Q: How does a binder grip a surface crowded with acidic side chains, with hydrophobic patches between them? The target is a MafI family immunity protein from Burkholderiaceae.

Target: MKIDQSHFDGIEQLLREVLNLLGGKISGRDRTDVVDYLDHGEYGIAYELLTFVLDNQQITRPPLLREAGKKMGMTD

Starting minibinder: SELSDEEIREEIVSMVIRFNSKLVKRGLISPEEADELLEEVIKVLDYAEERGELAEFLRPLRRYMAAVFREMRKRLFR

Predicted starting complex, target first:
């Protein structure tokens, strides 16, 4: 893979912004788990955990989350 | 200037442990399933390390773990 540091930084920023938009709609535990994955560069797993959390709570996925998924090659 | 094989191995093992820990505490996999996954990963790591291919394993593993999570979501919600 070519040098993709800016690509991964962009994905991380999108996922952190989704967390900001969600605010208190998700639990502290769920937020902490997603952030833990992000802190370790596990962006695909963070994305899937976050979509799981939202589906479980029946929260509509923000468009920004769909954008992050597309950047990672997560087919919707 | 590159990470050693041991450093790469430790990162991969840590990644699997973080994945398993969060799934086990959520009841999505059993502790036994987590142990089985880790054992299988260790076997692949031994093979890849012998070939000098540890770093090349990292991306496929990340995609695999995300796919496992997606399949669990399908079982639970769809």

A: It has to accommodate those charges while covering the nonpolar patches, here using its first and third helices. All structures and binding outcomes that follow are computed, not measured.

Q: What do the binder substitutions Arg18Ala, Ala66Val and Arg70Lys do?

A: Arg18 touches target His40 and pairs with Glu42, Ala66 grazes the target, and Arg70 pairs with target Glu48. Predicted affinity falls sharply, and no reliable pose emerges. Weakened salt bridges may contribute.

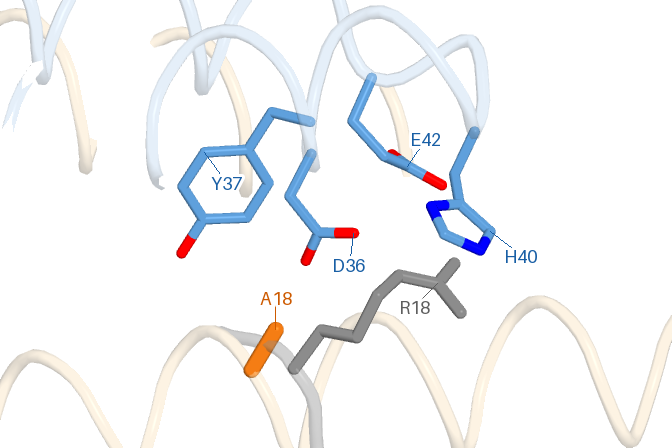
Arg18Ala is overlaid on the earlier pose near target Asp36, Tyr37, His40 and Glu42, with the old side chain gray, the new orange and the target blue. Each close-up shows one of several predicted models, with close polar atoms joined by dashes; the discussion ignores those that don't recur across predictions.

Q: And Lys22Phe, Arg26Ile and Arg62Pro?

A: The originals form salt bridges with target Asp36, Asp30/Asp33 and Glu42, respectively. This candidate comes out far behind in the prediction, with no dependable placement. It removes three charged partners, and proline may disrupt the third helix.

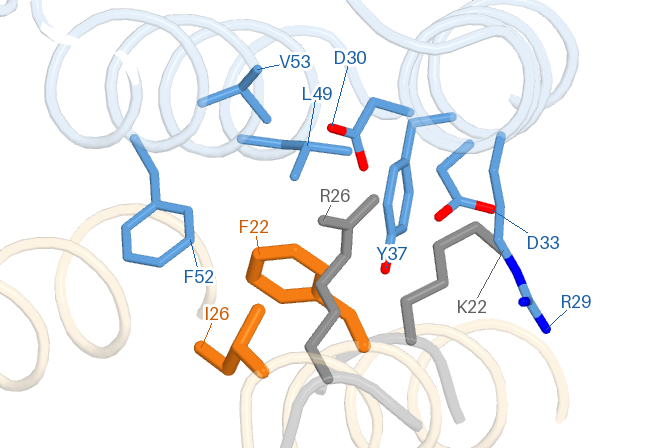
Lys22Phe and Arg26Ile are shown with target Asp30, Asp33, Tyr37 and Leu49.

Q: What about Ala66Glu?

A: Ala66, in the third helix, only brushes target Gly44, Ile45, Glu48 and Met74. Predicted affinity rises, making this the baseline. Glu66 packs against Gly44, Ile45 and Glu48. Its longer side chain probably fills space, despite the nearby negative charge and salt bridges lost elsewhere.

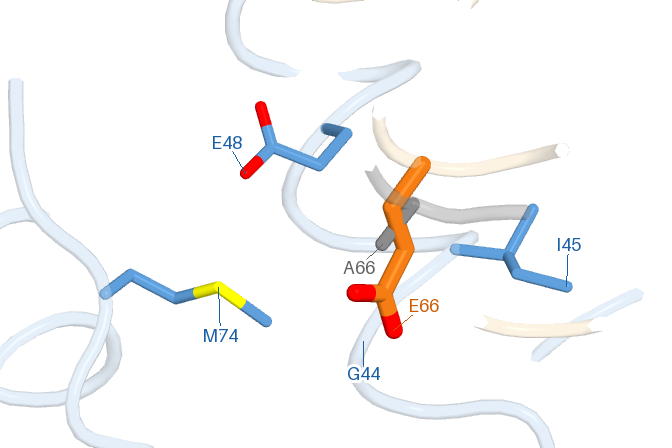
Ala66Glu is shown with target Gly44, Ile45, Glu48 and Met74.

Q: How do Arg70His and Phe77Trp fare?

A: Arg70 pairs with target Glu48, and Phe77 rests on target Asp55. The candidate is expected to be a much weaker binder, and its pose is uncertain. Histidine, shorter and mostly neutral, plausibly cannot sustain the salt bridge, though tryptophan may also interfere.

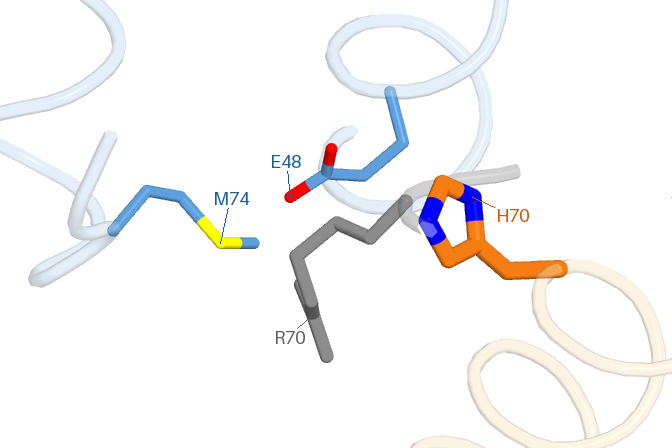
Arg70His is overlaid on the earlier pose near target Glu48 and Met74.

Q: And Arg18Lys with Met72Glu?

A: In the baseline, Arg18 lies against target His40 and Met72 against target Phe52. The pair is predicted to diminish binding greatly, leaving no credible pose. Lysine may poorly mimic arginine's flat tip, or glutamate may suit the aromatic patch badly.

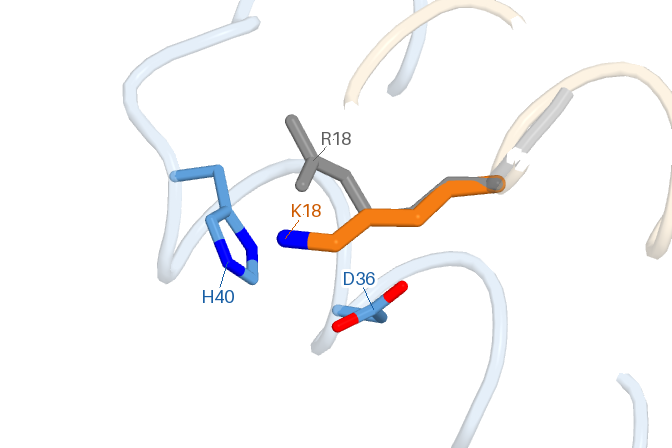
Arg18Lys is overlaid on the earlier pose near target Asp36 and His40.

Q: What happens with Arg73Asp and Phe77Tyr?

A: Arg73 packs on target Thr51 and Phe52 and pairs with Asp55, which Phe77 also touches. Predicted affinity falls steeply. The binder adopts a different pose, where neither new residue holds a contact. Reversing a charge beside target Asp55 is a likely cause.

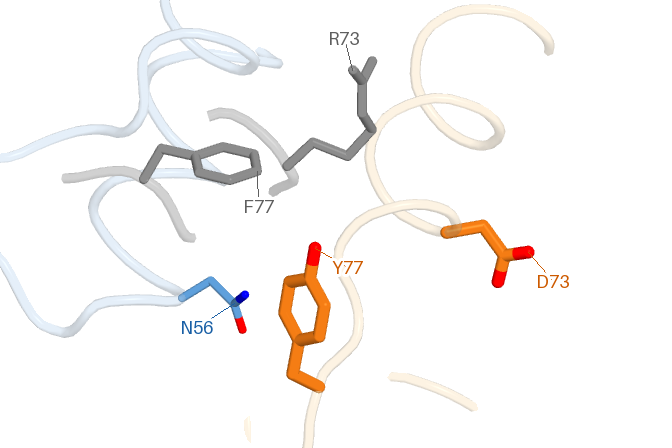
Arg73Asp and Phe77Tyr are shown near target Asn56, with the old binder overlaid on the new pose.

Q: What of Glu11Gln, Lys25Arg and Leu76Ser?

A: Glu11 sits near the like-charged target Glu42, Lys25 makes a backbone hydrogen bond with target Arg29, and Leu76 contacts target Phe52, Asp55 and Asn56. The candidate lands well behind in the prediction. Arg25 pairs with target Asp33, while Gln11 and Ser76 only skim the surface. These mixed changes do not clearly explain the drop.

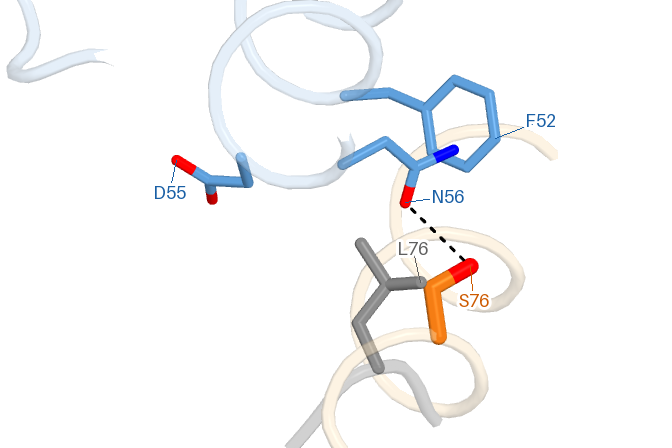
Leu76Ser is shown with target Phe52, Asp55 and Asn56.

Q: And Arg62Gln, Leu76Ala and Phe77Ala?

A: Arg62 pairs with target Glu42, Leu76 contacts target Phe52, Asp55 and Asn56, and Phe77 touches Asp55. This is expected to be a stronger binder and becomes the baseline. Gln62 packs on target Ile45, while the alanines make little or no contact. Binder Arg18 regains its bridge to target Glu42, and Lys25 pairs with target Asp33. Trimming may let the binder settle better, but no single substitution can be credited.

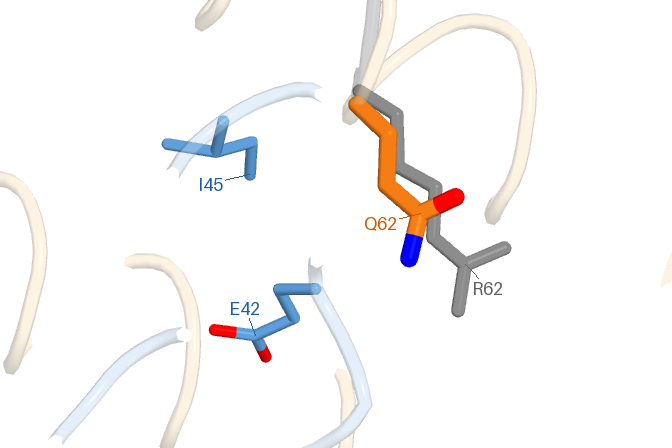
Arg62Gln is shown with target Glu42 and Ile45.

Q: What does Arg70Asn do?

A: Arg70 still packs and pairs with target Glu48. Replacing it is predicted to diminish binding severely. Asn70 scarcely reaches Glu48. Since the lysine and histidine candidates also suffer, arginine's reach and charged tip both seem important.

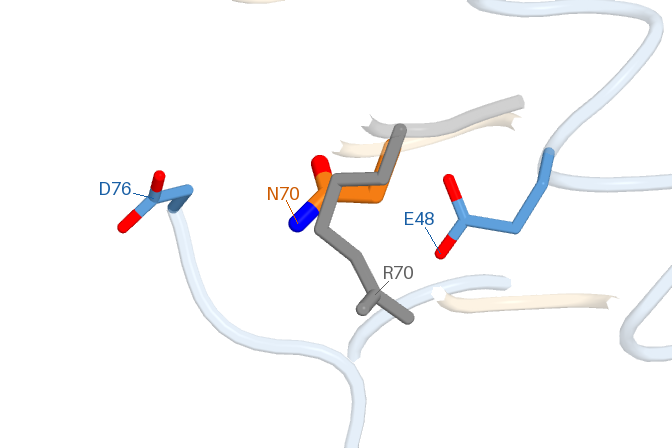
Arg70Asn is shown with target Glu48 and Asp76.

Q: How about Ser14Arg and Asp35Glu?

A: Neither Ser14, in the first helix, nor Asp35, in the second, keeps a target contact. Predicted affinity falls a long way, with no trustworthy pose. The contacts offer no explanation.

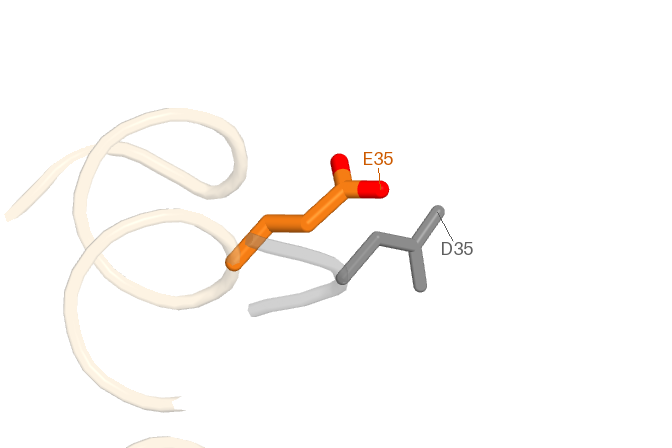
Asp35Glu is shown with no target residue close enough to draw.

Q: And Leu28Arg with Glu66Ala?

A: Leu28, in a loop, rests on target Phe52, and Glu66 on target Gly44, Ile45, Glu48 and Met74. The candidate comes out far behind in the prediction and lacks a reliable pose. It undoes the earlier gain at 66, but the starting binder docks with alanine there, so charge beside Phe52 may add to the damage.

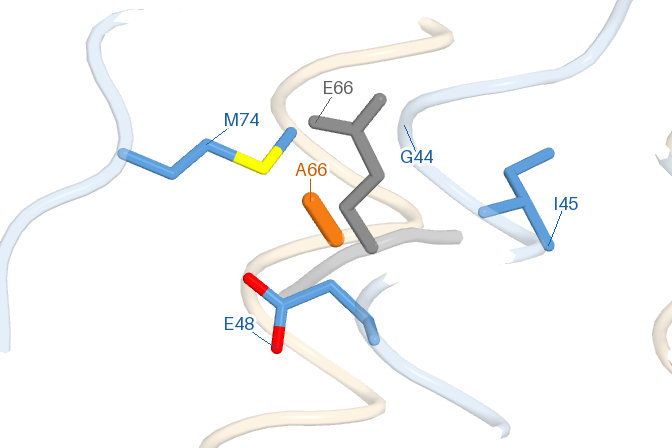
Glu66Ala is shown with target Gly44, Ile45, Glu48 and Met74.

Q: What follows from Met15Tyr and Arg26Asn?

A: Met15 touches target Glu42, while Arg26 lies against target Arg29 and bridges Asp30 and Asp33. A much weaker binder is expected, its placement unresolved. Asparagine may be too short to engage the aspartates, or tyrosine too bulky at 15.

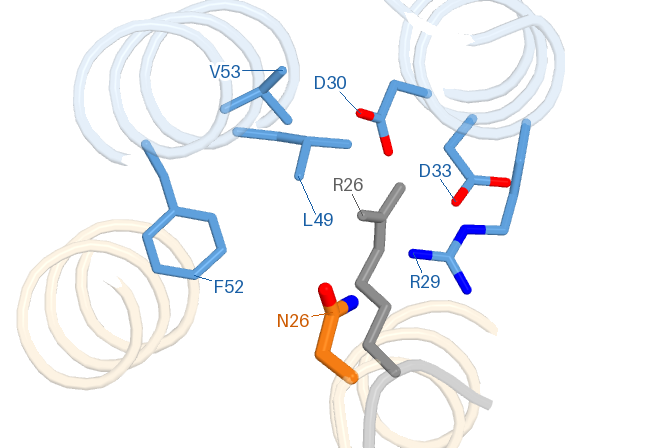
Arg26Asn is overlaid on the earlier pose near target Arg29, Asp30 and Asp33.

Q: And Arg26Tyr with Leu58Tyr?

A: Arg26 has those same partners, and Leu58, in the third helix, has no lasting target contact. The pair is predicted to boost binding and becomes the baseline. Tyr26 hydrogen-bonds to target Asp30 and Asp33 and packs on Arg29, Leu49 and Phe52. Tyr58 packs on target Met1 and Ile3 and hydrogen-bonds to the Met1 backbone. Both may help: one removes a like-charge pairing while serving polar and nonpolar neighbors, and the other extends the interface.

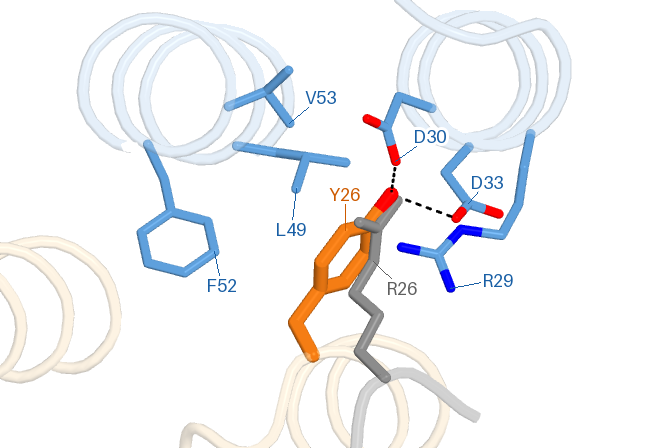
Arg26Tyr is shown with target Arg29, Asp30, Asp33, Leu49 and Phe52.

Q: What about Glu11Ile, Ser14Arg and Glu40Ala?

A: Glu11 now touches target Met1, while binder Ser14 and Glu40 have no steady partners. Predicted affinity falls heavily, and no convincing pose appears. The contacts do not single out a cause.

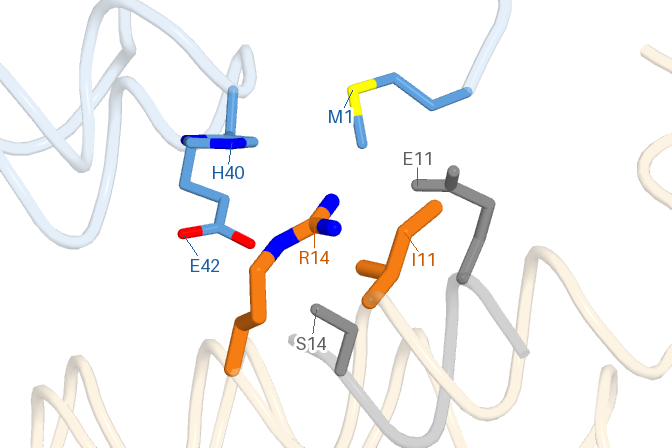
Glu11Ile and Ser14Arg are shown with target Met1, His40 and Glu42.

Q: And just Glu11Ile with Ser14Arg?

A: The contact at stake is again Glu11 with target Met1. This too comes out far behind in the prediction, without a settled pose, so Glu40Ala is not needed for the loss. Arg14 recurs in poor candidates and may crowd the interface, but it never appears alone.

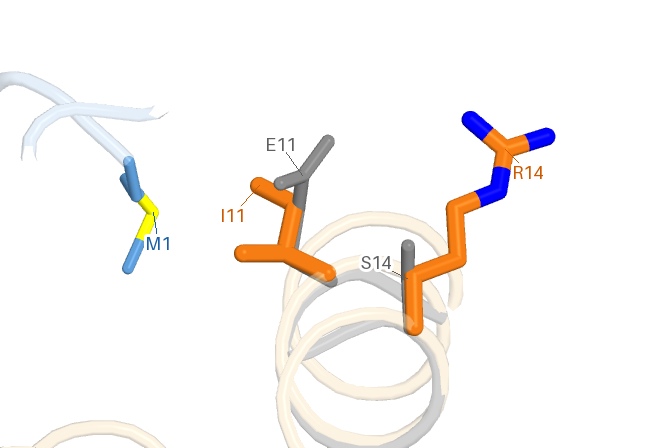
Glu11Ile and Ser14Arg are overlaid on the earlier pose near target Met1.

Q: What does Tyr26Met do?

A: Tyr26 spans target Arg29, Asp30, Asp33, Leu49 and Phe52. Methionine is predicted to diminish binding drastically, leaving the pose uncertain. Hydrophobic bulk seems insufficient: arginine and tyrosine can both reach the aspartates and donate hydrogen bonds, which methionine cannot.

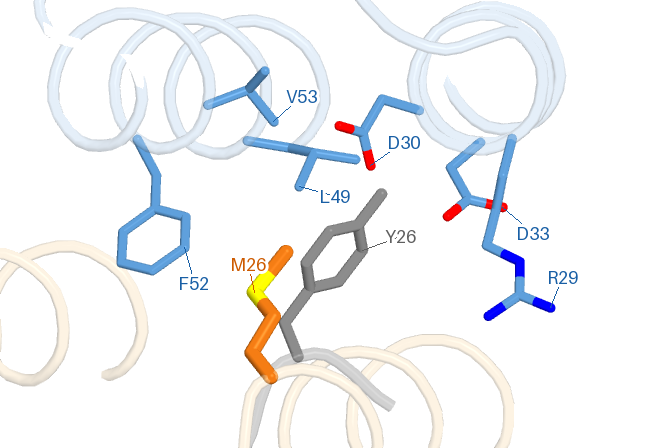
Tyr26Met is shown with target Arg29, Asp30, Asp33, Leu49 and Phe52.

Q: Which design is best overall?

A: It carries Arg26Tyr, Leu58Tyr, Arg62Gln, Ala66Glu, Leu76Ala and Phe77Ala. Its modelled interface is confident, and its predicted affinity is far above the starting design's.

Final sequence: SELSDEEIREEIVSMVIRFNSKLVKYGLISPEEADELLEEVIKVLDYAEERGELAEFYRPLQRYMEAVFREMRKRAAR

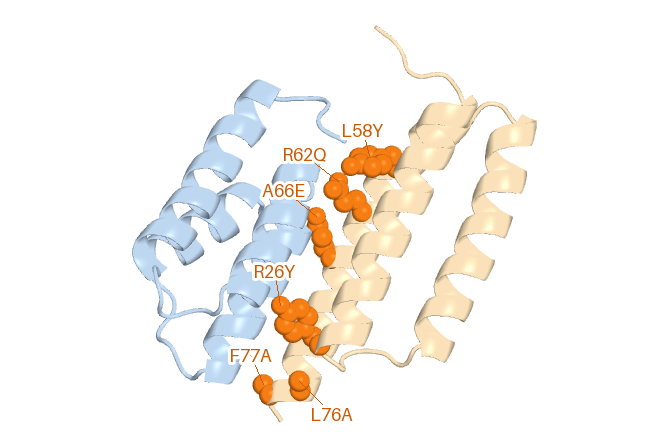
The final complex shows the target in pale blue, the binder in pale orange and the changed side chains as orange spheres.

Q: What does this target want from a binder?

A: The predictions favor long, positive side chains facing its acids: binder Arg18 at target Asp36 and Glu42, Lys22 at Asp36, Lys25 at Asp33, Arg70 at Glu48, and Arg73 at Glu48 and Asp55. Between these, binder Phe19, Leu28, Met65 and Phe69 cover the patch formed by target Ile45, Leu49 and Phe52.

They also favor tyrosine at binder position 26, where acidic and nonpolar surfaces meet, and glutamate's length at 66. Tyr58 reaches the target's N-terminus, though its contribution is not isolated, and bulk at 76 and 77 appears dispensable.

They disfavor shortening Arg70 or removing the hydrogen-bond donor at 26. Less certainly, because those substitutions come in groups, they argue against replacing Arg18, reversing the charge at 73, putting charge at 28 or 72 beside target Phe52, and placing arginine at 14.